Sequence changes in a nanobody against thiamine diphosphokinase

The target was an alphaproteobacterial thiamine diphosphokinase, the enzyme that converts thiamine to thiamine diphosphate. The site comprised a strand near its N-terminus, parts of two other strands and the adjoining loops.

Target sequence: MSSSTETLFRYDTPVILVGASPVPISETLSALPANWPVLAADGGANALLDLDRRPAMVIGDMDSARGLPDDLPRLALDGQDDTDLQKCLARIETPLLVGLGFLDGRFDHALAAMHALMVLDHQQPVMLVGTHDVVLRLCGDVTFDAEAGSRVSIWPLGTQDFGPSEGLRWQLDGLQMAPGALIGTSNEATGGPVSIRAGAGQGYAVILPRVAMPRLLEAVTPSAV

Starting nanobody: DVQLVESGGGLVNPGGSLRLSCAASGRTLSNFLTGWFRQAPGKEREFVVAIYRDGILYDAVSLEGRFTISRDNAKNTVYLQINSLRPEDTAVYYCASRDLAGGLLTTKAEDYDYWGQGTLVTVSS

Backbone model:
Amino acid sequence: MSSSTETLFRYDTPVILVGASPVPISETLSALPANWPVLAADGGANALLDLDRRPAMVIGDMDSARGLPDDLPRLALDGQDDTDLQKCLARIETPLLVGLGFLDGRFDHALAAMHALMVLDHQQPVMLVGTHDVVLRLCGDVTFDAEAGSRVSIWPLGTQDFGPSEGLRWQLDGLQMAPGALIGTSNEATGGPVSIRAGAGQGYAVILPRVAMPRLLEAVTPSAV
Amino acid sequence: DVQLVESGGGLVNPGGSLRLSCAASGRTLSNFLTGWFRQAPGKEREFVVAIYRDGILYDAVSLEGRFTISRDNAKNTVYLQINSLRPEDTAVYYCASRDLAGGLLTTKAEDYDYWGQGTLVTVSS
């Protein structure tokens, strides 16, 4: 599937994107900077409006906007074969996208979300926040603080080499991970900085319990400027 | 109720740069999609780039990174920085604006409500 599209919508700040799957929206938004634009994917607009929150725009096809106020700004998407998340990620350019409402409820939604991360052809981080876990897609090195004993899973989004790691119970140095081959679920933080060095590859995700979201945000959010 | 006045056009050599300005009066452009179209001789107007609040609407393939839009809210002015100018960039450049109270973000000229008179950019060959 081609990742190139005709028209992009670019933000110079991080962006929040809300989908329709279960997630504690109000609690999650309150933990994110208030000045980050909040956008909606299809039925995520209804979820926000049910909470008396108005997205800055809705991204979706013509039929996904049923029952929405006529005066909501919209970005129409083509393409019948891609998932909602995949279509949005192909059209939004931002230094960090934080997605809510894409991981929980149905297992096939979680699988579709991981597929959307695998097919990205840019290197900016994407964070998906669910009810239980946070997933952070990365193409390079990362360092973040974690409490001792925290679950840290490393999930390859294609073939991915790793160099020396720090702060993890099981060393990543010398490993090559890939879907269908080696994966790195249930690694464990030893306390303090976790450092992952990525070699050649197509990217990976780190998956931690939802409580780790603020620490991961610090690692990938551009300095306040 | 919105008036747009472009400035900054002129004759430049290939490889040069220009900064176009679009000063708006009448109303603040805070809830408008505002941007630039251009029209080369014998051609239809084509979309270049637009800005809405914090987001920039653009066609990544056709711009090749040479066009940058920005906005100064205090001056109610939108700018187009054009770098690495080529003879094919010769055109009249128009500022245009659309009130988004009713909706769709768009690259279609017929959907824009307010237009400037245009400023000519000529790139010598």
């Amino acid at each position: 599937m081609s990742s190139s599209t005709e028209t992009l919508f670019r933000y110079d700040t991080p962006v929040i994107l809300v989908g329709a799957s279960p997630v504690p929206i109000s609690e999650t938004l309150s933990a994110l900077p208030a000045n980050w634009p909040v956008l909606a994917a299809d039925g995520g607009a209804n979820a926000l409006l049910d909470l008396d929150r108005r997205p800055a725009m809705v991204i979706g096809d013509m039929d996904s906007a049923r029952g929405l106020p006529d005066d909501l700004p919209r970005l129409a998407l083509d393409g019948q074969d891609d998932t909602d998340l995949q279509k949005c990620l192909a059209r939004i350019e931002t230094p960090l996208l934080v997605g809510l409402g894409f991981l929980d409820g149905r297992f096939d939604h979680a699988l579709a979300a991981m597929h959307a991360l695998m097919v990205l052809d840019h290197q900016q981080p994407v964070m998906l926040v669910g009810t239980h876990d946070v997933v952070l897609r990365l193409c390079g090195d990362v360092t973040f603080d974690a409490e001792a004993g925290s679950r840290v899973s490393i999930w390859p989004l294609g073939t991915q080499d790793f160099g020396p790691s720090e702060g993890l119970r099981w060393q990543l140095d010398g490993l090559q991970m890939a879907p269908g081959a080696l994966i790195g679920t249930s690694n464990e933080a030893t306390g303090g900085p976790v450092s992952i060095r990525a070699g050649a590859g197509q990217g990976y995700a780190v998956i931690l319990p939802r409580v780790a979201m603020p620490r991961l945000l610090e690692a990938v959010t551009p300095s306040a400027v | 109720d919105v008036q747009l006045v472009e400035s900054g056009g002129g004759l430049v050599n290939p490889g040069g740069s220009l900064r176009l300005s679009c000063a708006a009066s009448g109303r603040t452009l805070s809830n408008f999609l505002t941007g630039w179209f251009r029209q080369a001789p014998g051609k239809e107007r084509e979309f270049v780039v637009a800005i809405y609040r914090d987001g920039i609407l653009y066609d990544a393939v056709s711009l090749e990174g040479r066009f940058t839009i920005s906005r100064d809210n205090a001056k109610n002015t939108v700018y187009l920085q054009i770098n690495s100018l080529r003879p094919e960039d010769t055109a009249v450049y128009y500022c245009a604006s659309r009130d988004l109270a009713g909706g769709l973000l768009t690259t279609k000229a017929e959907d824009y409500d307010y237009w400037g008179q245009g400023t000519l950019v000529t790139v010598s060959s």

Residues are numbered sequentially along each chain, not by an antibody scheme. In the starting model, the binder's CDR2 formed backbone hydrogen bonds with target Leu8 and Arg10, while CDR3 bonded to the backbone of target Arg74 and leaned on Phe9 and Met57. All structures and effects on binding were inferred from computational predictions, not measured. Each mutant was built from the best design so far, the incumbent, and compared with it.

1. G102S replaced a CDR3 glycine that only grazed target Asp70. Set against the incumbent, the mutant was about equal in predicted binding, and it was not kept. The serine merely brushed target Asp70 and Arg74, probably too lightly to matter. A new backbone hydrogen bond between binder Ala60 and target Glu6 brought no evident benefit.

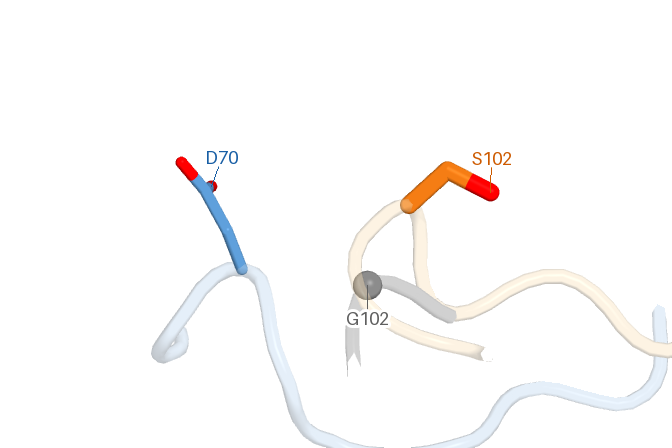
G102S beside target Asp70, with the old residue in gray, the new side chain in orange and the target in blue. Only one of the repeated predictions is pictured each time, with dashes for its possible hydrogen bonds; a bond that most other predictions lack is treated as absent in the text.

2. G55Y replaced a CDR2 glycine lying just within reach of target Phe9, Arg10 and Tyr11. Once it was introduced, the predicted interaction weakened greatly, and glycine stayed. The binder could no longer be placed reliably, perhaps because the ring had no room or the loop needed glycine's backbone freedom.

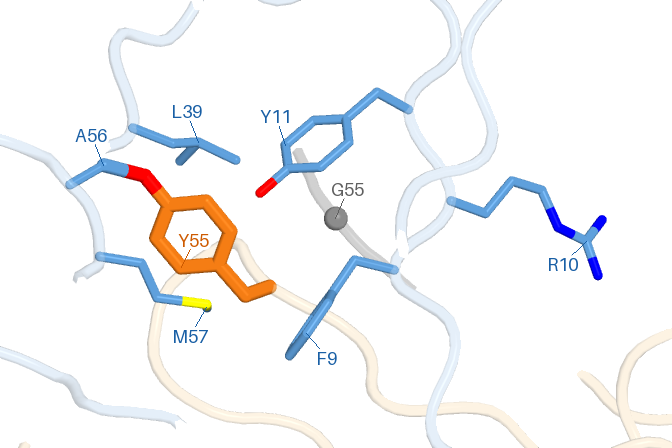
G55Y among target Phe9, Arg10, Tyr11, Leu39, Ala56 and Met57.

3. Y58T removed a CDR2 tyrosine that rested on target Leu8 and Arg10, hydrogen-bonded to Glu93 and paired its backbone with that of Leu8. The replacement was predicted to be roughly neutral for binding and was not adopted. Threonine retained only the backbone bond. Its preference for extended conformations may have offset the lost side-chain contacts.

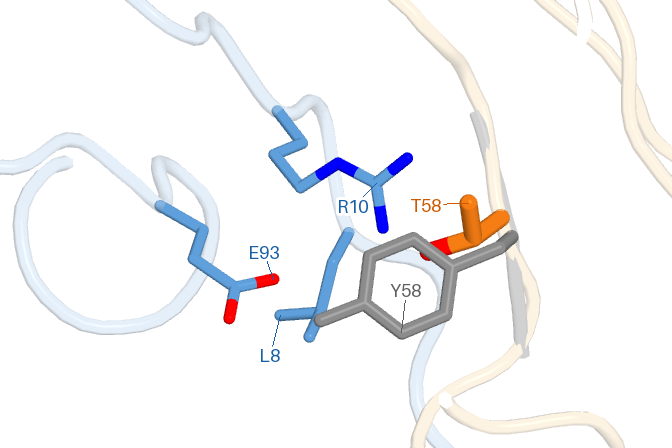
Y58T with target Leu8, Arg10 and Glu93.

4. I56V trimmed one carbon from a CDR2 residue whose backbone bonded to that of target Arg10. The computed verdict was stabilizing for binding, and the mutant became the incumbent. Valine preserved the bond and also settled against Arg10. The smaller side chain plausibly fitted more closely while keeping the beta branching that suits strand pairing.

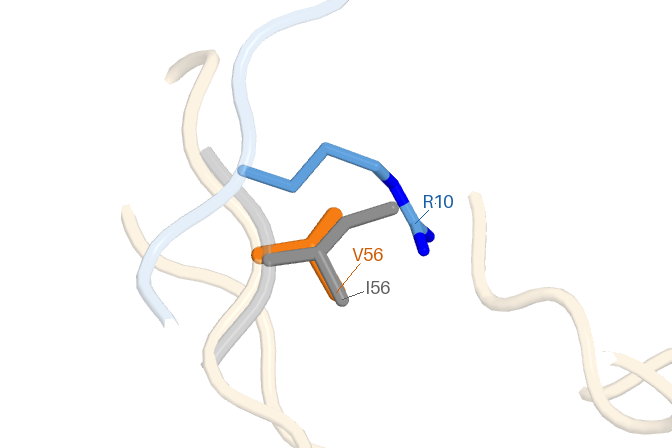
I56V next to target Arg10.

5. G55A added a methyl group to the binder glycine that skimmed target Phe9, Arg10 and Tyr11. With this replacement, the target was expected to be held far more weakly, so it was dropped. Alanine met target Tyr11, but binder Leu100 lost its contact with target Pro73. Together with the tyrosine result, this suggested a tight space or a backbone conformation that favored glycine.

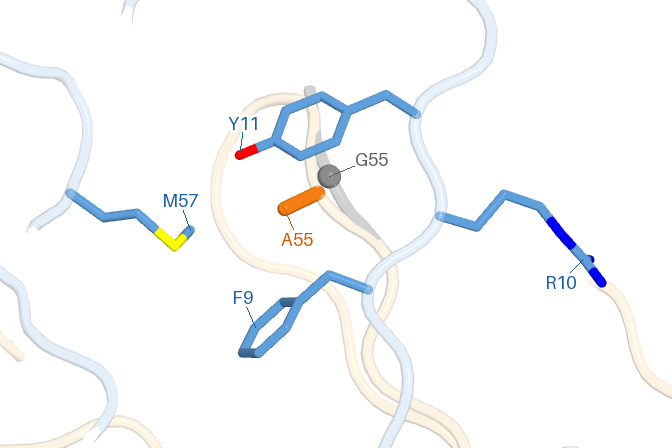
G55A with target Phe9, Arg10, Tyr11 and Met57.

6. Y58L put leucine in place of the binder tyrosine contacting target Leu8, Arg10 and Glu93. Compared with the incumbent, the mutant was far inferior in modelled binding and was set aside. No dependable arrangement of the complex emerged. Losing the tyrosine's contacts did not alone explain this, since threonine had been tolerated here, albeit before I56V.

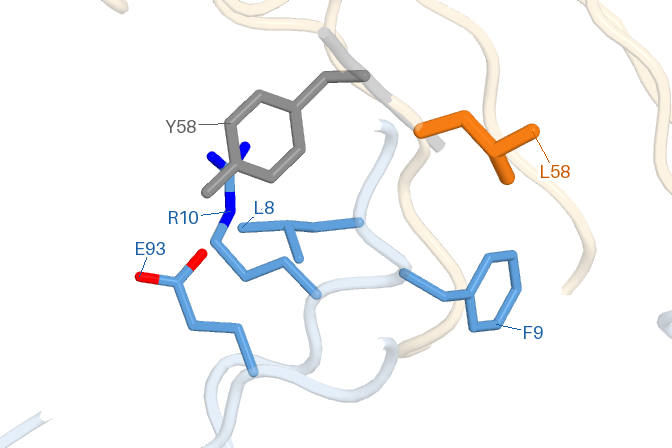
Y58L overlaid on the incumbent's pose, with target Leu8, Phe9, Arg10 and Glu93.

7. D59G and G102Y came together. Binder Asp59 had lightly touched target Ser4, Glu6 and Thr7, and binder Gly102 had grazed target Asp70 and Asp71. With both introduced, the predicted interaction weakened, and neither was kept. Gly59 brushed only Glu6, while Tyr102 lay against Asp70. Binder Leu63 gained contact with target Leu8, and binder Ala101 a backbone bond to target Asp71, but binder Tyr58 lost its bond to target Glu93. The new glycine may have loosened CDR2, although the two effects could not be separated.

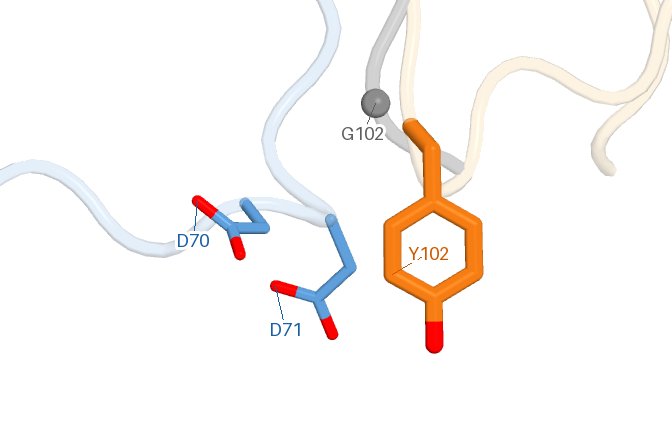
G102Y beside target Asp70 and Asp71.

8. L105Q changed a CDR3 leucine that nestled among target Phe9, Met57, Pro73 and Arg74 and bonded to the Arg74 backbone. The replacement was predicted to be severely detrimental to binding and was discarded. The model gave no trustworthy placement for the binder. A polar amide would probably have paid to shed its water in this largely hydrophobic patch and gained little in return.

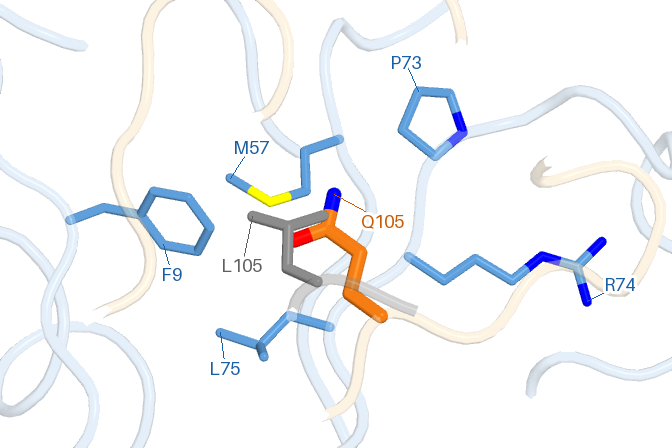
L105Q with target Phe9, Met57, Pro73, Arg74 and Leu75.

9. V56D exchanged the binder valine that lay against target Arg10 and paired with its backbone. The prediction was strongly destabilizing for binding, and valine remained. The complex had no well-defined geometry. Although aspartate can form a salt bridge with arginine, it is a poor strand former, and this position seemed to prefer a nonpolar, beta-branched residue.

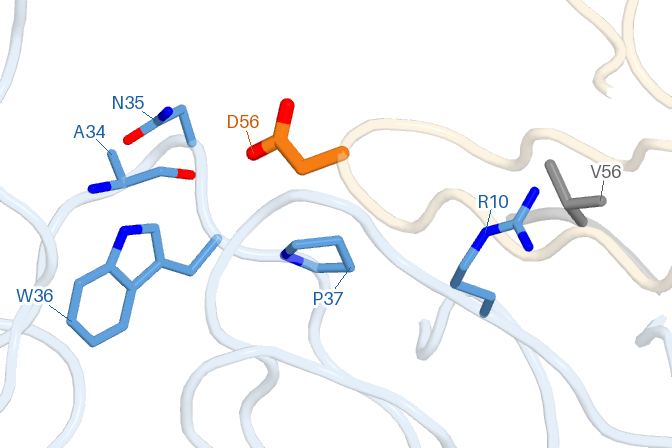
V56D overlaid on the incumbent's pose, with target Arg10, Ala34, Asn35, Trp36 and Pro37.

10. Y58T and L105P altered both the binder tyrosine over target Leu8 and Arg10 and the leucine in the patch around target Phe9 and Met57. Had the pair been adopted, the predicted hold on the target would have been far weaker. Neither new residue could be positioned with confidence. Proline was the likelier cause, because it restricts the backbone and cannot donate a backbone hydrogen bond, whereas Y58T had been neutral in the starting design. It was not tested alone, however.

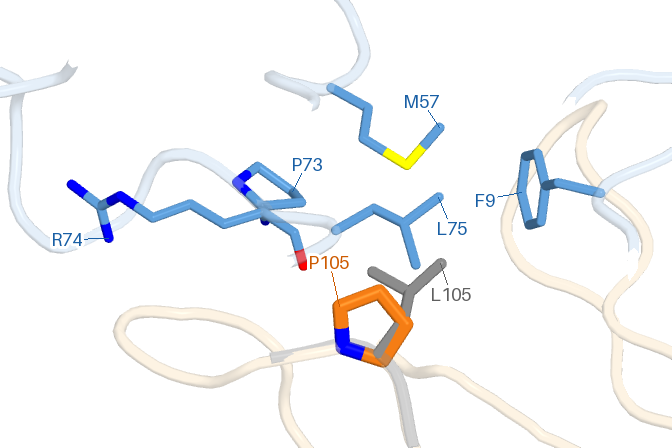
L105P overlaid on the incumbent's pose, with target Phe9, Met57, Pro73, Arg74 and Leu75.

11. L105I moved the branch point of the binder side chain touching target Phe9, Met57, Pro73 and Arg74. Against the incumbent, the mutant was far superior in predicted binding and took its place. Isoleucine kept the backbone bond to Arg74 and most of the packing, trading Pro73 for target Leu75. Its shape probably fitted the patch better, and beta branching may have steadied the backbone along the target strand.

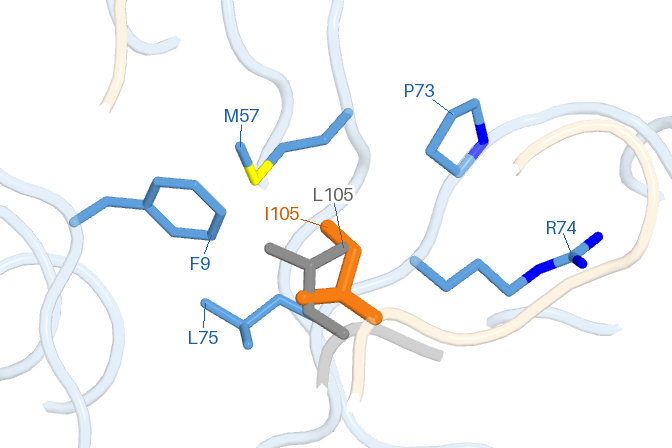
L105I with target Phe9, Met57, Pro73, Arg74 and Leu75.

12. F32D and Y58L were made together. Phe32, in CDR1, had no consistent target contact, while binder Tyr58 still engaged target Leu8, Arg10 and Glu93. Once both were in place, the modelled interaction strengthened, and this mutant became the incumbent. Asp32 likewise made no lasting contact. Leu58 retained the backbone bond to Leu8 and the packing against Arg10. Binder Tyr52 gained contact with target Phe9, and binder Leu63 replaced Ala60 against target Leu8. Since Y58L had fared badly in mutant 6, its effect apparently depended on context, perhaps Ile105 or Asp32. Neither replacement could be credited separately.

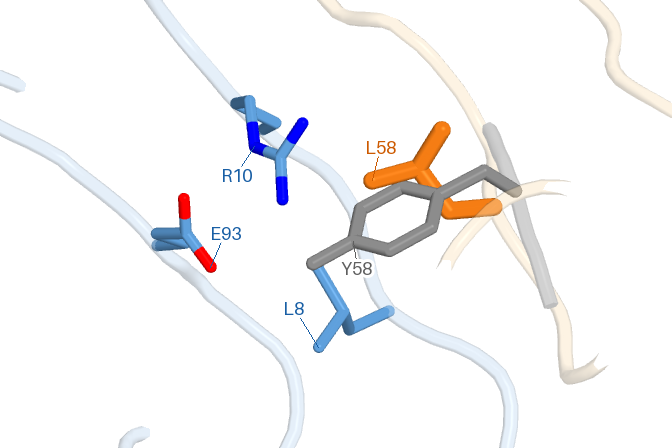
Y58L with target Leu8, Arg10 and Glu93.

13. L58F and L100I replaced two binder leucines, which rested on target Arg10 and Pro73 respectively. The pair was predicted to be highly detrimental to binding and was not carried forward. Phe58 kept the leucine's contacts and added packing against target Leu8, Ile100 still met Pro73, and the backbone of binder Gly102 gained a hydrogen bond to target Arg74. These contacts did not explain the loss or show which replacement caused it.

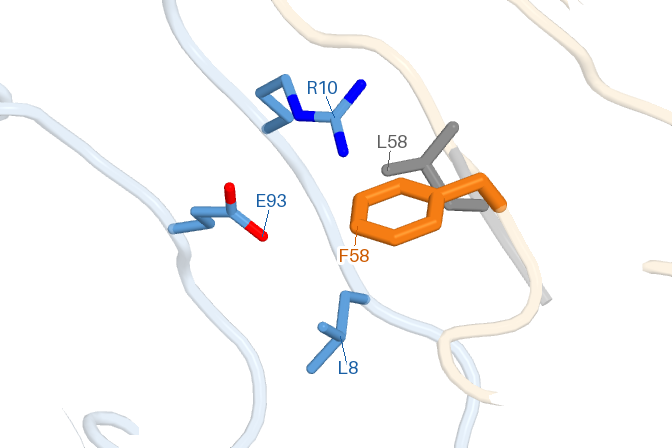
L58F with target Leu8, Arg10 and Glu93.

14. Y52D replaced a CDR2 tyrosine that lay across target Phe9, Met57 and Pro73 and hydrogen-bonded to the backbone of Ala56. The computed verdict was greatly destabilizing for binding, so the incumbent stood. No reliable bound structure was found. Aspartate was probably too short to span this surface and too polar to be buried against it.

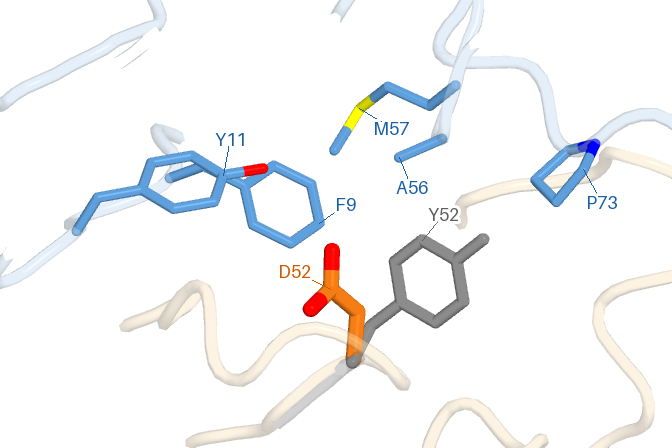
Y52D overlaid on the incumbent's pose, with target Phe9, Tyr11, Ala56, Met57 and Pro73.

The best design was mutant 12, carrying F32D, I56V, Y58L and L105I. Its interface was confidently modelled, and its predicted binding was far better than that of the starting nanobody.

Final nanobody: DVQLVESGGGLVNPGGSLRLSCAASGRTLSNDLTGWFRQAPGKEREFVVAIYRDGVLLDAVSLEGRFTISRDNAKNTVYLQINSLRPEDTAVYYCASRDLAGGLITTKAEDYDYWGQGTLVTVSS

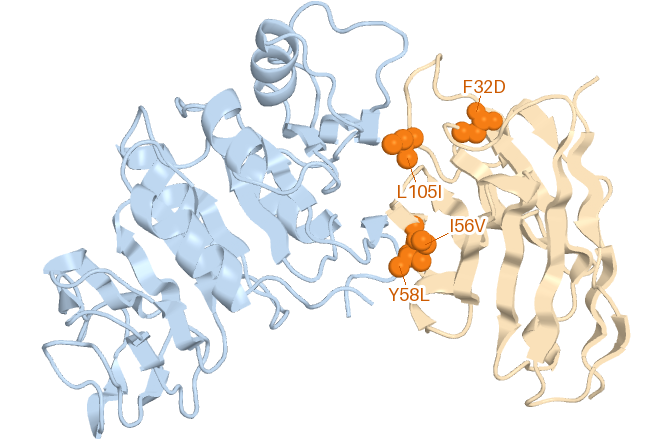
The final complex, with the target in pale blue, the binder in pale orange and side chains that differ from the start as orange spheres.

Overall, the predictions favored a binder that paired its backbone with two target strands and covered the nearby hydrophobic surface. Binder Val56 and Leu58 bonded to target Arg10 and Leu8, and binder Gly103 and Ile105 to target Arg74, while binder Tyr52, Leu57 and Ile105 converged on target Phe9. The preferred binder residues were tyrosine at 52, glycine at 55, and nonpolar, beta-branched side chains at 56 and 105, with valine and isoleucine respectively the best tried. Position 58 kept its backbone bond in every well-defined model, but its side-chain preference appeared to depend on the rest of the binder. The predictions argued against a side chain at 55, aspartate at 52 or 56, and glutamine or probably proline at 105, and they did not reliably reward extra contacts alone.